Side-Chain Preferences of a Nanobody Modelled Against a Hydrophobic Helix

A phenylalanine on a short, largely hydrophobic helix was the most distinctive residue of the site. It belonged to the target, a eukaryotic U2A'/phosphoprotein 32 family A C-terminal domain-containing protein. All structures and binding effects described here were predicted by computation, and none was measured.

Target sequence: MHLRGYKAPAIENFGSTHDQFDTVDLTDNEIRKLDGFPLLKRLKHIILTDNKIIRIAEDLTFQVPNLETLILSGNNFAELKDLDPLSLCKNLTFLTLAQCPVALKPNYRLYVVFRIPNVSLLMSVLVSYFFIK

Starting nanobody: QVQLVESGGGSAQPGGSLRLSCAVSGSIPDMNVMGWFRQAPGKQRELVARIASQLDETNYADSVKGRFTISRDNGWNTVYLQSNSLKPEDSAVYYCNVIDILPETDGVEKYWGQGTQVTVSS

This is the structural model for those sequences.
Amino acid sequence: MHLRGYKAPAIENFGSTHDQFDTVDLTDNEIRKLDGFPLLKRLKHIILTDNKIIRIAEDLTFQVPNLETLILSGNNFAELKDLDPLSLCKNLTFLTLAQCPVALKPNYRLYVVFRIPNVSLLMSVLVSYFFIK
Amino acid sequence: QVQLVESGGGSAQPGGSLRLSCAVSGSIPDMNVMGWFRQAPGKQRELVARIASQLDETNYADSVKGRFTISRDNGWNTVYLQSNSLKPEDSAVYYCNVIDILPETDGVEKYWGQGTQVTVSS
């Protein structure tokens, strides 16, 4: 499902999304919170590149319980602790925050790997392939 | 290449103790997370404990807090799990895990040991 470039300020602005897609691309909107999904059990891959996100819902895992991939490149996250709600996302394996202010923090990559045990970190939004031996 | 060898598993009575060891061989970057996961039959692998020495942080599953202690000997590149007050529900295969933060690439490397069985009688 492709929802690019609508300048939407919130995820709920995309309304009654049926639980029929495993992937949503919300690139180049003006979303400020990773929040506002209805219950979407089929959704596994969320692309939020180039939004304005600074916060993550504490209950995100109940909105999107089977989340596996989260692309947050080019957002406004600044503090490592603001990533903590992701620790509840038990299936989250691919995460990138490249080109966010938080990615410049000391020990950013170590913090993410330590807090989110199943994540494999994609450091570059430039589509560098991350591999596991 | 990195290799992980677990030891110290075995049988215990309820309330007993075991000390698991994981010897890490090979070259690993200073930025790493070491830890222990476990898997009981028919269940998903779950985090038990992990340590990130550069953060001076440890983390434990709620089910083992106060009973298990993770530690690391940087000189011998070994990670330990001191498992006290053992319960039958602690019975599982315990896996050592190392996650290397690669300084010059876009990723991490994850390494797993072969596992060591812990069995606590009922």

Numbering ran sequentially along each chain, without an antibody scheme. The phenylalanine, target Phe114, initially lay against binder Val33 of CDR1 and Arg50, Ala52, Leu55, Glu57 and Asn59 of CDR2, while CDR3 reached target Arg109, Leu110, Val113 and Met123. Each step modified the best design so far, called the template, and was compared with it.

The first step, Thr105Tyr in CDR3, left the ranking about the same. Threonine had only grazed target Arg109, whereas tyrosine formed a backbone hydrogen bond to it. Binder Leu102 lost its own such bond, so the changes may have cancelled out. The template was retained.

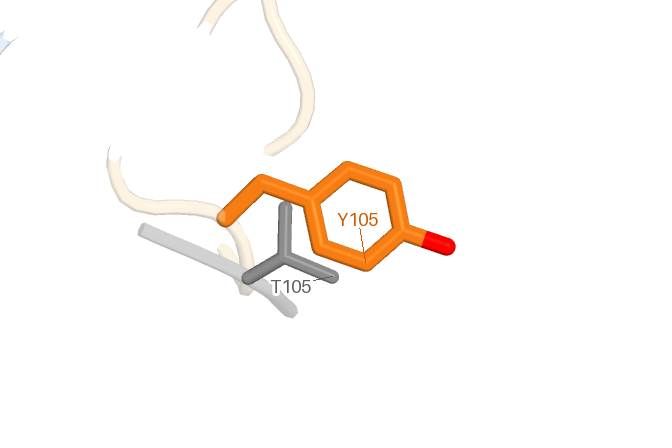
Thr105Tyr, with the old side chain gray and the new one orange; target residues, blue in other close-ups, were too distant to draw. Only one of the repeated predictions is pictured each time, with dashes for its possible hydrogen bonds; the text follows the consensus of the predictions, so the two can differ.

Leu102Met, also in CDR3, made no appreciable difference to the score and was not kept. Both residues bonded to target Arg109 through the backbone, an interaction that needs no particular side chain.

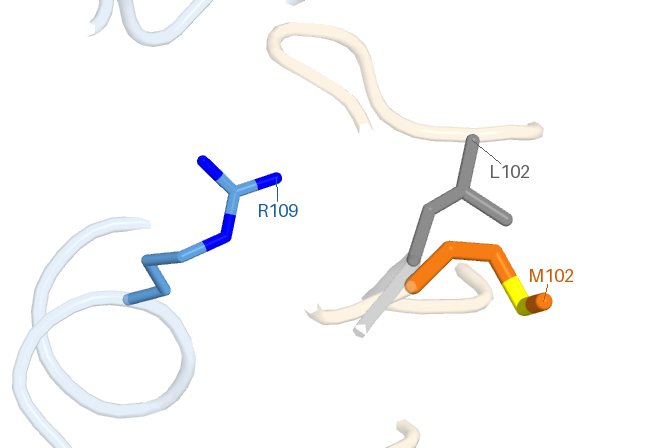
Leu102Met beside target Arg109.

With Asn59Gln in CDR2, predicted binding was essentially unchanged, and the template stood. The longer amide rested on target Phe114 as the shorter one had.

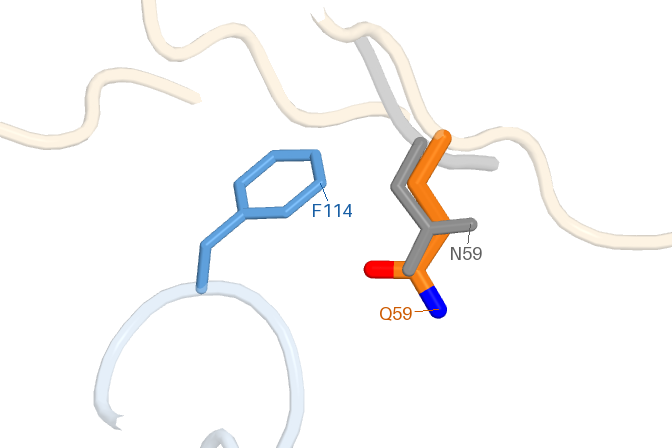
Asn59Gln beside target Phe114.

Met31Glu/Arg50Lys/Ile101Val, one substitution in each CDR, ranked higher and became the template. Arg50 had lain against target Phe114 and Pro117; lysine left the proline, stayed on Phe114 and donated a hydrogen bond to its backbone. Glu31 only brushed target Asn107 and Leu110, where methionine had packed, while the smaller Val101 preserved the contacts with target Arg109, Leu110 and Val113. The new bond may have helped, but no substitution could be credited alone.

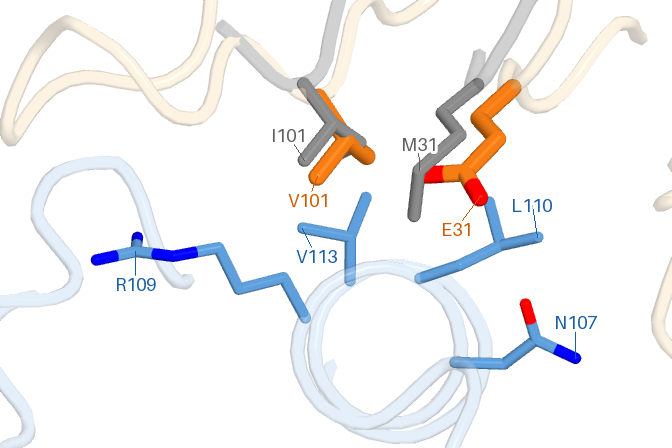
Ile101Val and Met31Glu with target Asn107, Arg109, Leu110 and Val113.

Glu57Leu in CDR2 was predicted to bind more tightly and was carried forward. In the template, glutamate had touched target Phe114 and formed a salt bridge with Arg115. Leucine gave up that bridge and lay against both target Tyr111 and Phe114, suggesting that these aromatic rings were better served by a nonpolar neighbour. Elsewhere, binder Glu31 gained a hydrogen bond to target Asn107, and binder Leu55 withdrew from target Leu110 and Phe114.

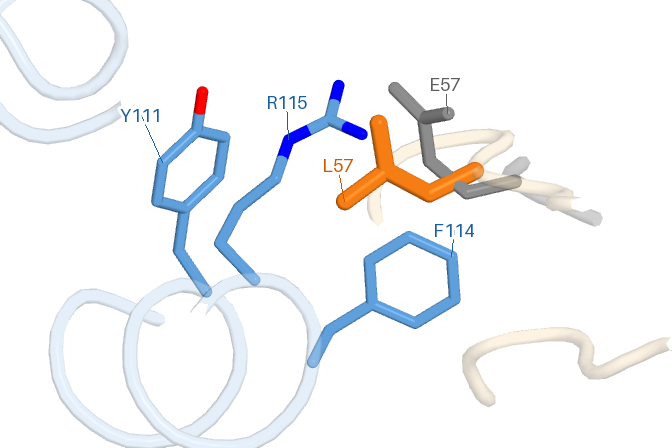
Glu57Leu with target Tyr111, Phe114 and Arg115.

Gln54Asn shortened a CDR2 side chain by one methylene and was far inferior by the score. Glutamine had rested on target Asn107 and Leu110, which asparagine scarcely reached, and binder Glu31 lost its hold on the same residues. Since the amide was conserved, reach was probably what mattered.

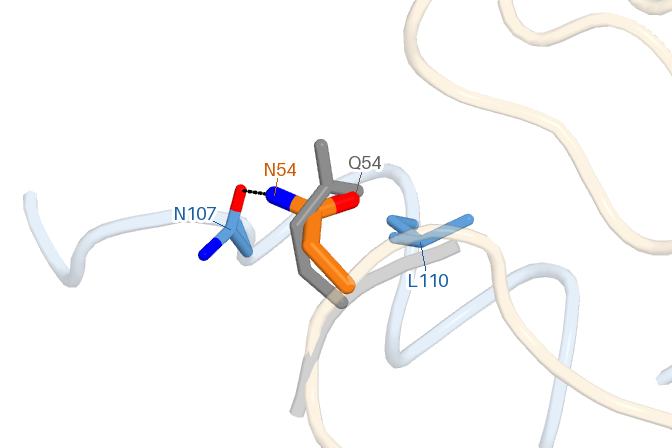
Gln54Asn with target Asn107 and Leu110.

Glu31Leu/Val33Glu/Ala52Trp, spanning CDR1 and CDR2, was much less likely to bind, by the model. No reliable pose emerged, so the new contacts were unknown. In the template, Glu31 had bonded to target Asn107, Val33 had touched target Phe114, and Ala52 had sat against target Leu110 and Phe114. A lost bond, a charge beside the ring or crowding by tryptophan could each have contributed.

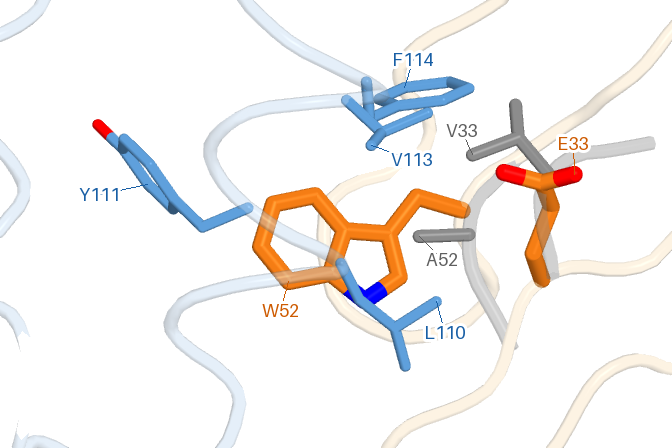
Ala52Trp and Val33Glu with target Leu110, Tyr111, Val113 and Phe114.

The next step, Ile51Leu/Asp106Trp, ranked lower. Position 51 in CDR2 remained at the margin of target Phe114. In CDR3, Asp106 had lain along target residues Leu121 to Ser124 and hydrogen-bonded to the serine, whereas tryptophan kept only a backbone bond with Leu122 and contact with Met123. A small polar residue seemed better suited to this stretch, although it was not tested separately.

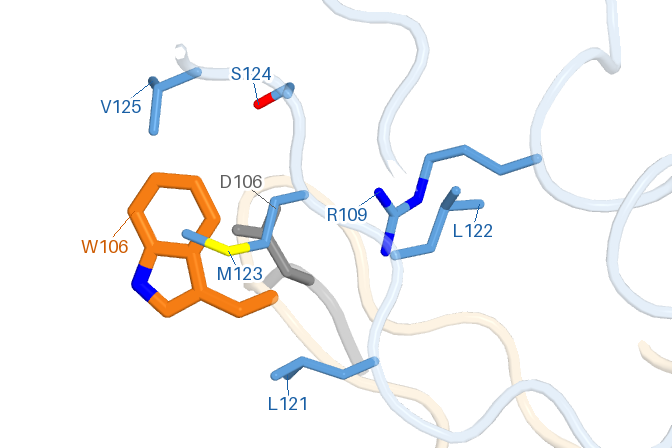
Asp106Trp with target Arg109 and Leu121 through Val125.

For Lys50Arg/Leu57Glu/Val108Ala, predicted binding was much weaker. Glu57 lost the contact that leucine had made with target Tyr111, and Ala108 in CDR3 exchanged packing against target Val113 and Ser120 for a backbone bond with the serine. Arg50 bonded to the backbone of target Val113 and Phe114 and reached Pro117. The added hydrogen bonds apparently did not compensate for the nonpolar contacts lost.

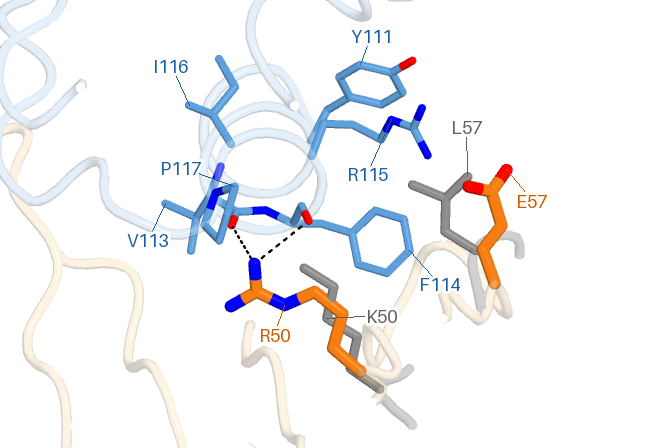
Lys50Arg and Leu57Glu with target Tyr111 and Val113 through Pro117.

Ala52Ser/Val108Thr, in CDR2 and CDR3, was superior by the score and became the template. Ser52 occupied alanine's place against target Leu110 and Phe114, and Thr108 kept valine's contact with target Val113 but not with Ser120. Binder Pro103 also settled against target Arg109. Both substitutions introduced a hydroxyl with little change in size, but neither gained a hydrogen bond to the target, and the contacts did not clearly explain the improvement.

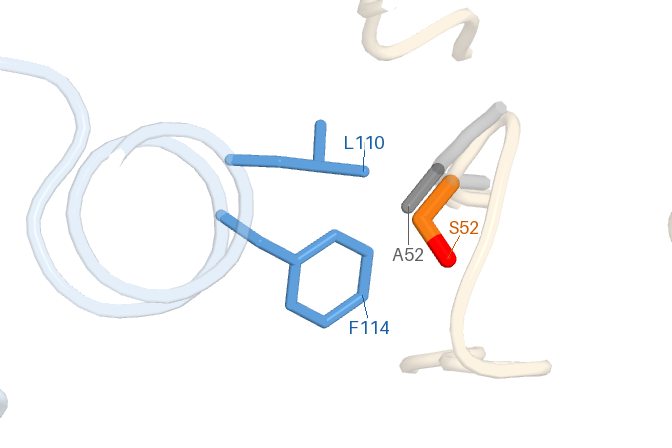
Ala52Ser with target Leu110 and Phe114.

Leu55Phe/Asn59Gly in CDR2 ranked far lower. Leu55 had touched target Asn107 and Tyr111, but phenylalanine kept only Asn107, and binder Leu57 also lost the tyrosine. Glycine, lacking a side chain, all but gave up the contact of Asn59 with target Phe114. Poorer coverage of the target's aromatic rings was a plausible cause.

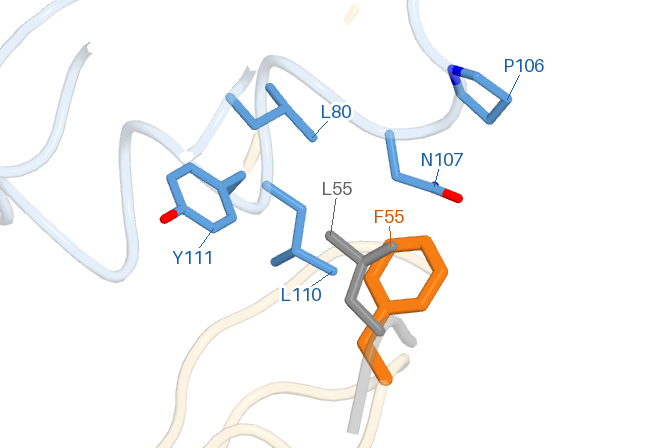
Leu55Phe with target Leu80, Pro106, Asn107, Leu110 and Tyr111.

In the same loop, Leu55Ile/Leu57Asp/Asn59Arg was predicted to bind much more weakly. The pose shifted, leaving Ile55 without a stable contact and Asp57 on target Phe114 but off Tyr111. Arg59 still touched Phe114 but brought its positive charge near target Arg115. Both repulsion and the loss of leucine packing may have counted against it.

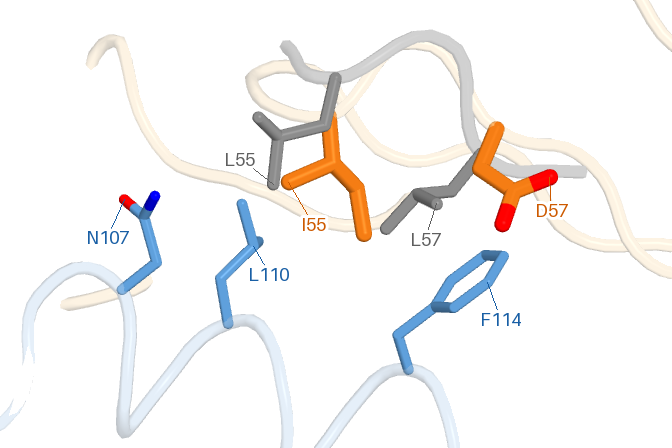
Leu57Asp and Leu55Ile with target Asn107, Leu110 and Phe114, the old binder laid onto the new pose.

Glu31Ile/Val101Met, in CDR1 and CDR3, made binding far less likely, by the model. The nanobody could not be placed with confidence. Isoleucine could not have reproduced glutamate's side-chain bond to target Asn107, and methionine may have fitted poorly where valine had met target Arg109, Leu110 and Val113, but both ideas remained conjecture.

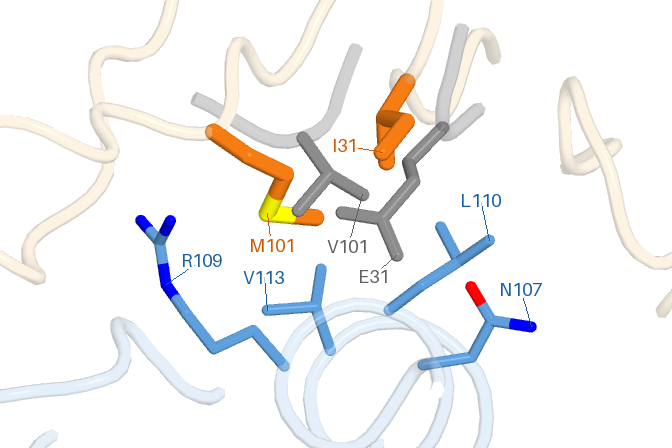
Val101Met and Glu31Ile with target Asn107, Arg109, Leu110 and Val113.

Glu31Met/Lys50Arg restored two starting residues and was greatly inferior by the score. Met31 touched target Leu110 but made no bond to Asn107, while Arg50 lay against target Phe114 and Pro117 without lysine's bond to the backbone. Packing alone seemed an inadequate replacement for these polar contacts at either end of the helix.

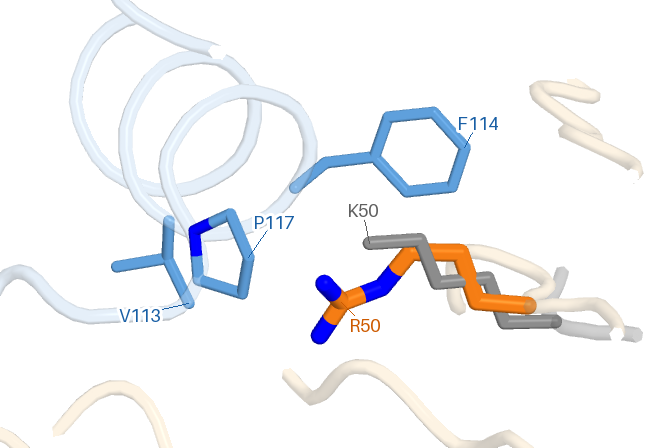
Lys50Arg with target Val113, Phe114 and Pro117.

Lys50Arg/Thr108Ser/Glu109Lys, in CDR2 and CDR3, ranked lower. Here arginine kept the bond to the backbone of target Phe114, so loss of that bond could not explain every result with arginine. Ser108, a methyl group short of threonine, lost target Val113. Binder position 109 had no lasting target contact with either charge, but binder Asp106 lost the salt bridge it made with target Arg109 in the template. Either loss may have contributed.

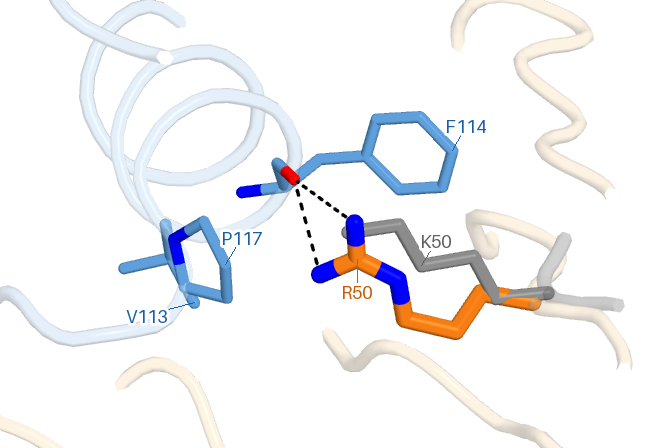
Lys50Arg beside target Val113, Phe114 and Pro117.

Lys50Ile/Ser52Leu made CDR2 more hydrophobic, and the design was predicted to bind far more weakly. Ile50 touched target Phe114 and Pro117 but could not donate lysine's hydrogen bond. Leu52 met target Leu110 and Phe114 as serine had, yet binder Gln54 lost target Asn107 and Leu110, and binder Glu31 lost its hydrogen bond. Added bulk may have displaced these neighbours.

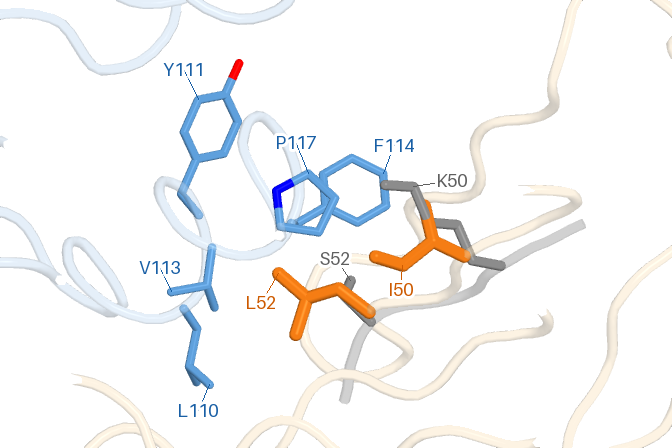
Lys50Ile and Ser52Leu with target Leu110, Tyr111, Val113, Phe114 and Pro117.

Val101Ser in CDR3 was inferior by the score. Serine stayed against target Arg109 but lost valine's contacts with Leu110 and Val113. Made alone, this substitution suggested that those aliphatic target residues called for a nonpolar partner here.

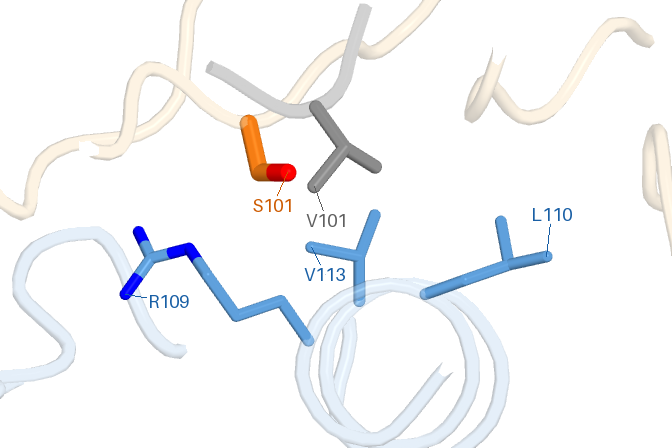
Val101Ser with target Arg109, Leu110 and Val113.

Asn32Leu/Leu57Asp/Ile99Leu altered every CDR and ranked far lower. No dependable pose was obtained. In the template, Asn32 had only skimmed target Leu110, Leu57 had covered target Tyr111 and Phe114, and Ile99 had met target Val113. The result agreed with the earlier showing of acids at position 57, but could not be assigned to aspartate alone.

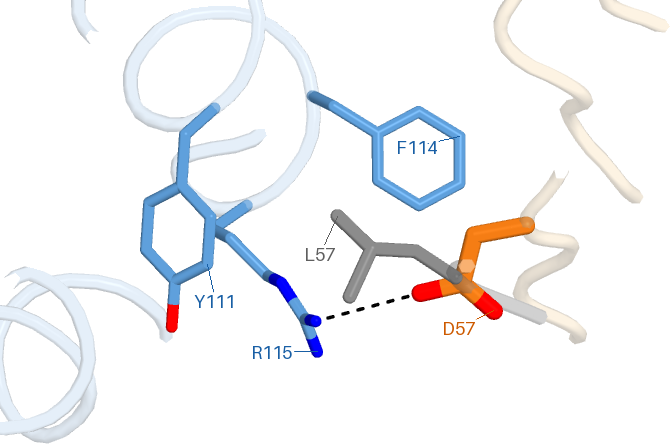
Leu57Asp with target Tyr111, Phe114 and Arg115.

The best design overall was the template established by Ala52Ser/Val108Thr, which carried Met31Glu/Arg50Lys/Ala52Ser/Glu57Leu/Ile101Val/Val108Thr. It ranked far higher than the starting nanobody, and its interface was predicted with moderate confidence.

Final nanobody: QVQLVESGGGSAQPGGSLRLSCAVSGSIPDENVMGWFRQAPGKQRELVAKISSQLDLTNYADSVKGRFTISRDNGWNTVYLQSNSLKPEDSAVYYCNVIDVLPETDGTEKYWGQGTQVTVSS

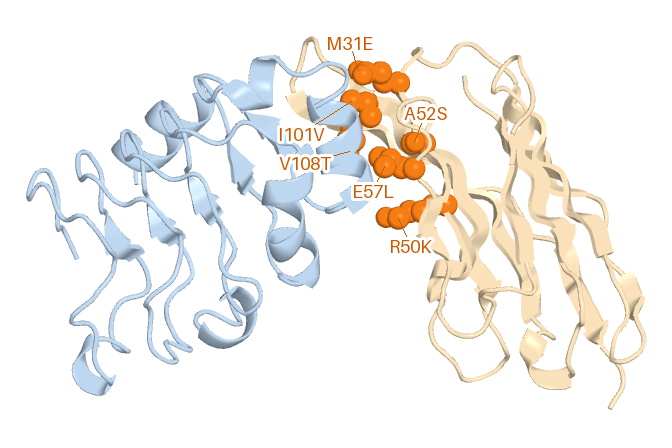
The whole final complex, with the target pale blue, the binder pale orange and the side chains that differ from the start as orange spheres.

Taken together, the predictions favored a binder that covered target Leu110, Tyr111, Val113 and Phe114 with modestly sized, mostly nonpolar side chains. The clearest evidence came from single substitutions, which favored leucine over glutamate at binder position 57, valine over serine at 101, and the reach of glutamine over asparagine at 54. Binder Val33, Leu55, Ile99 and Thr108 completed this surface, with a small residue at 52 and either amide at 59.

Around that core, the predictions favored polar anchors: binder Glu31 for target Asn107, binder Lys50 for the backbone of target Phe114, and binder Asp106 for target Arg109 and the nearby strand. These preferences rested on combined substitutions and were less certain. With the same caution, the predictions argued against bulky residues at binder positions 52 and 106, arginine or isoleucine at 50, aspartate at 57, a positive charge near target Arg115, and changes that left target Tyr111 uncovered.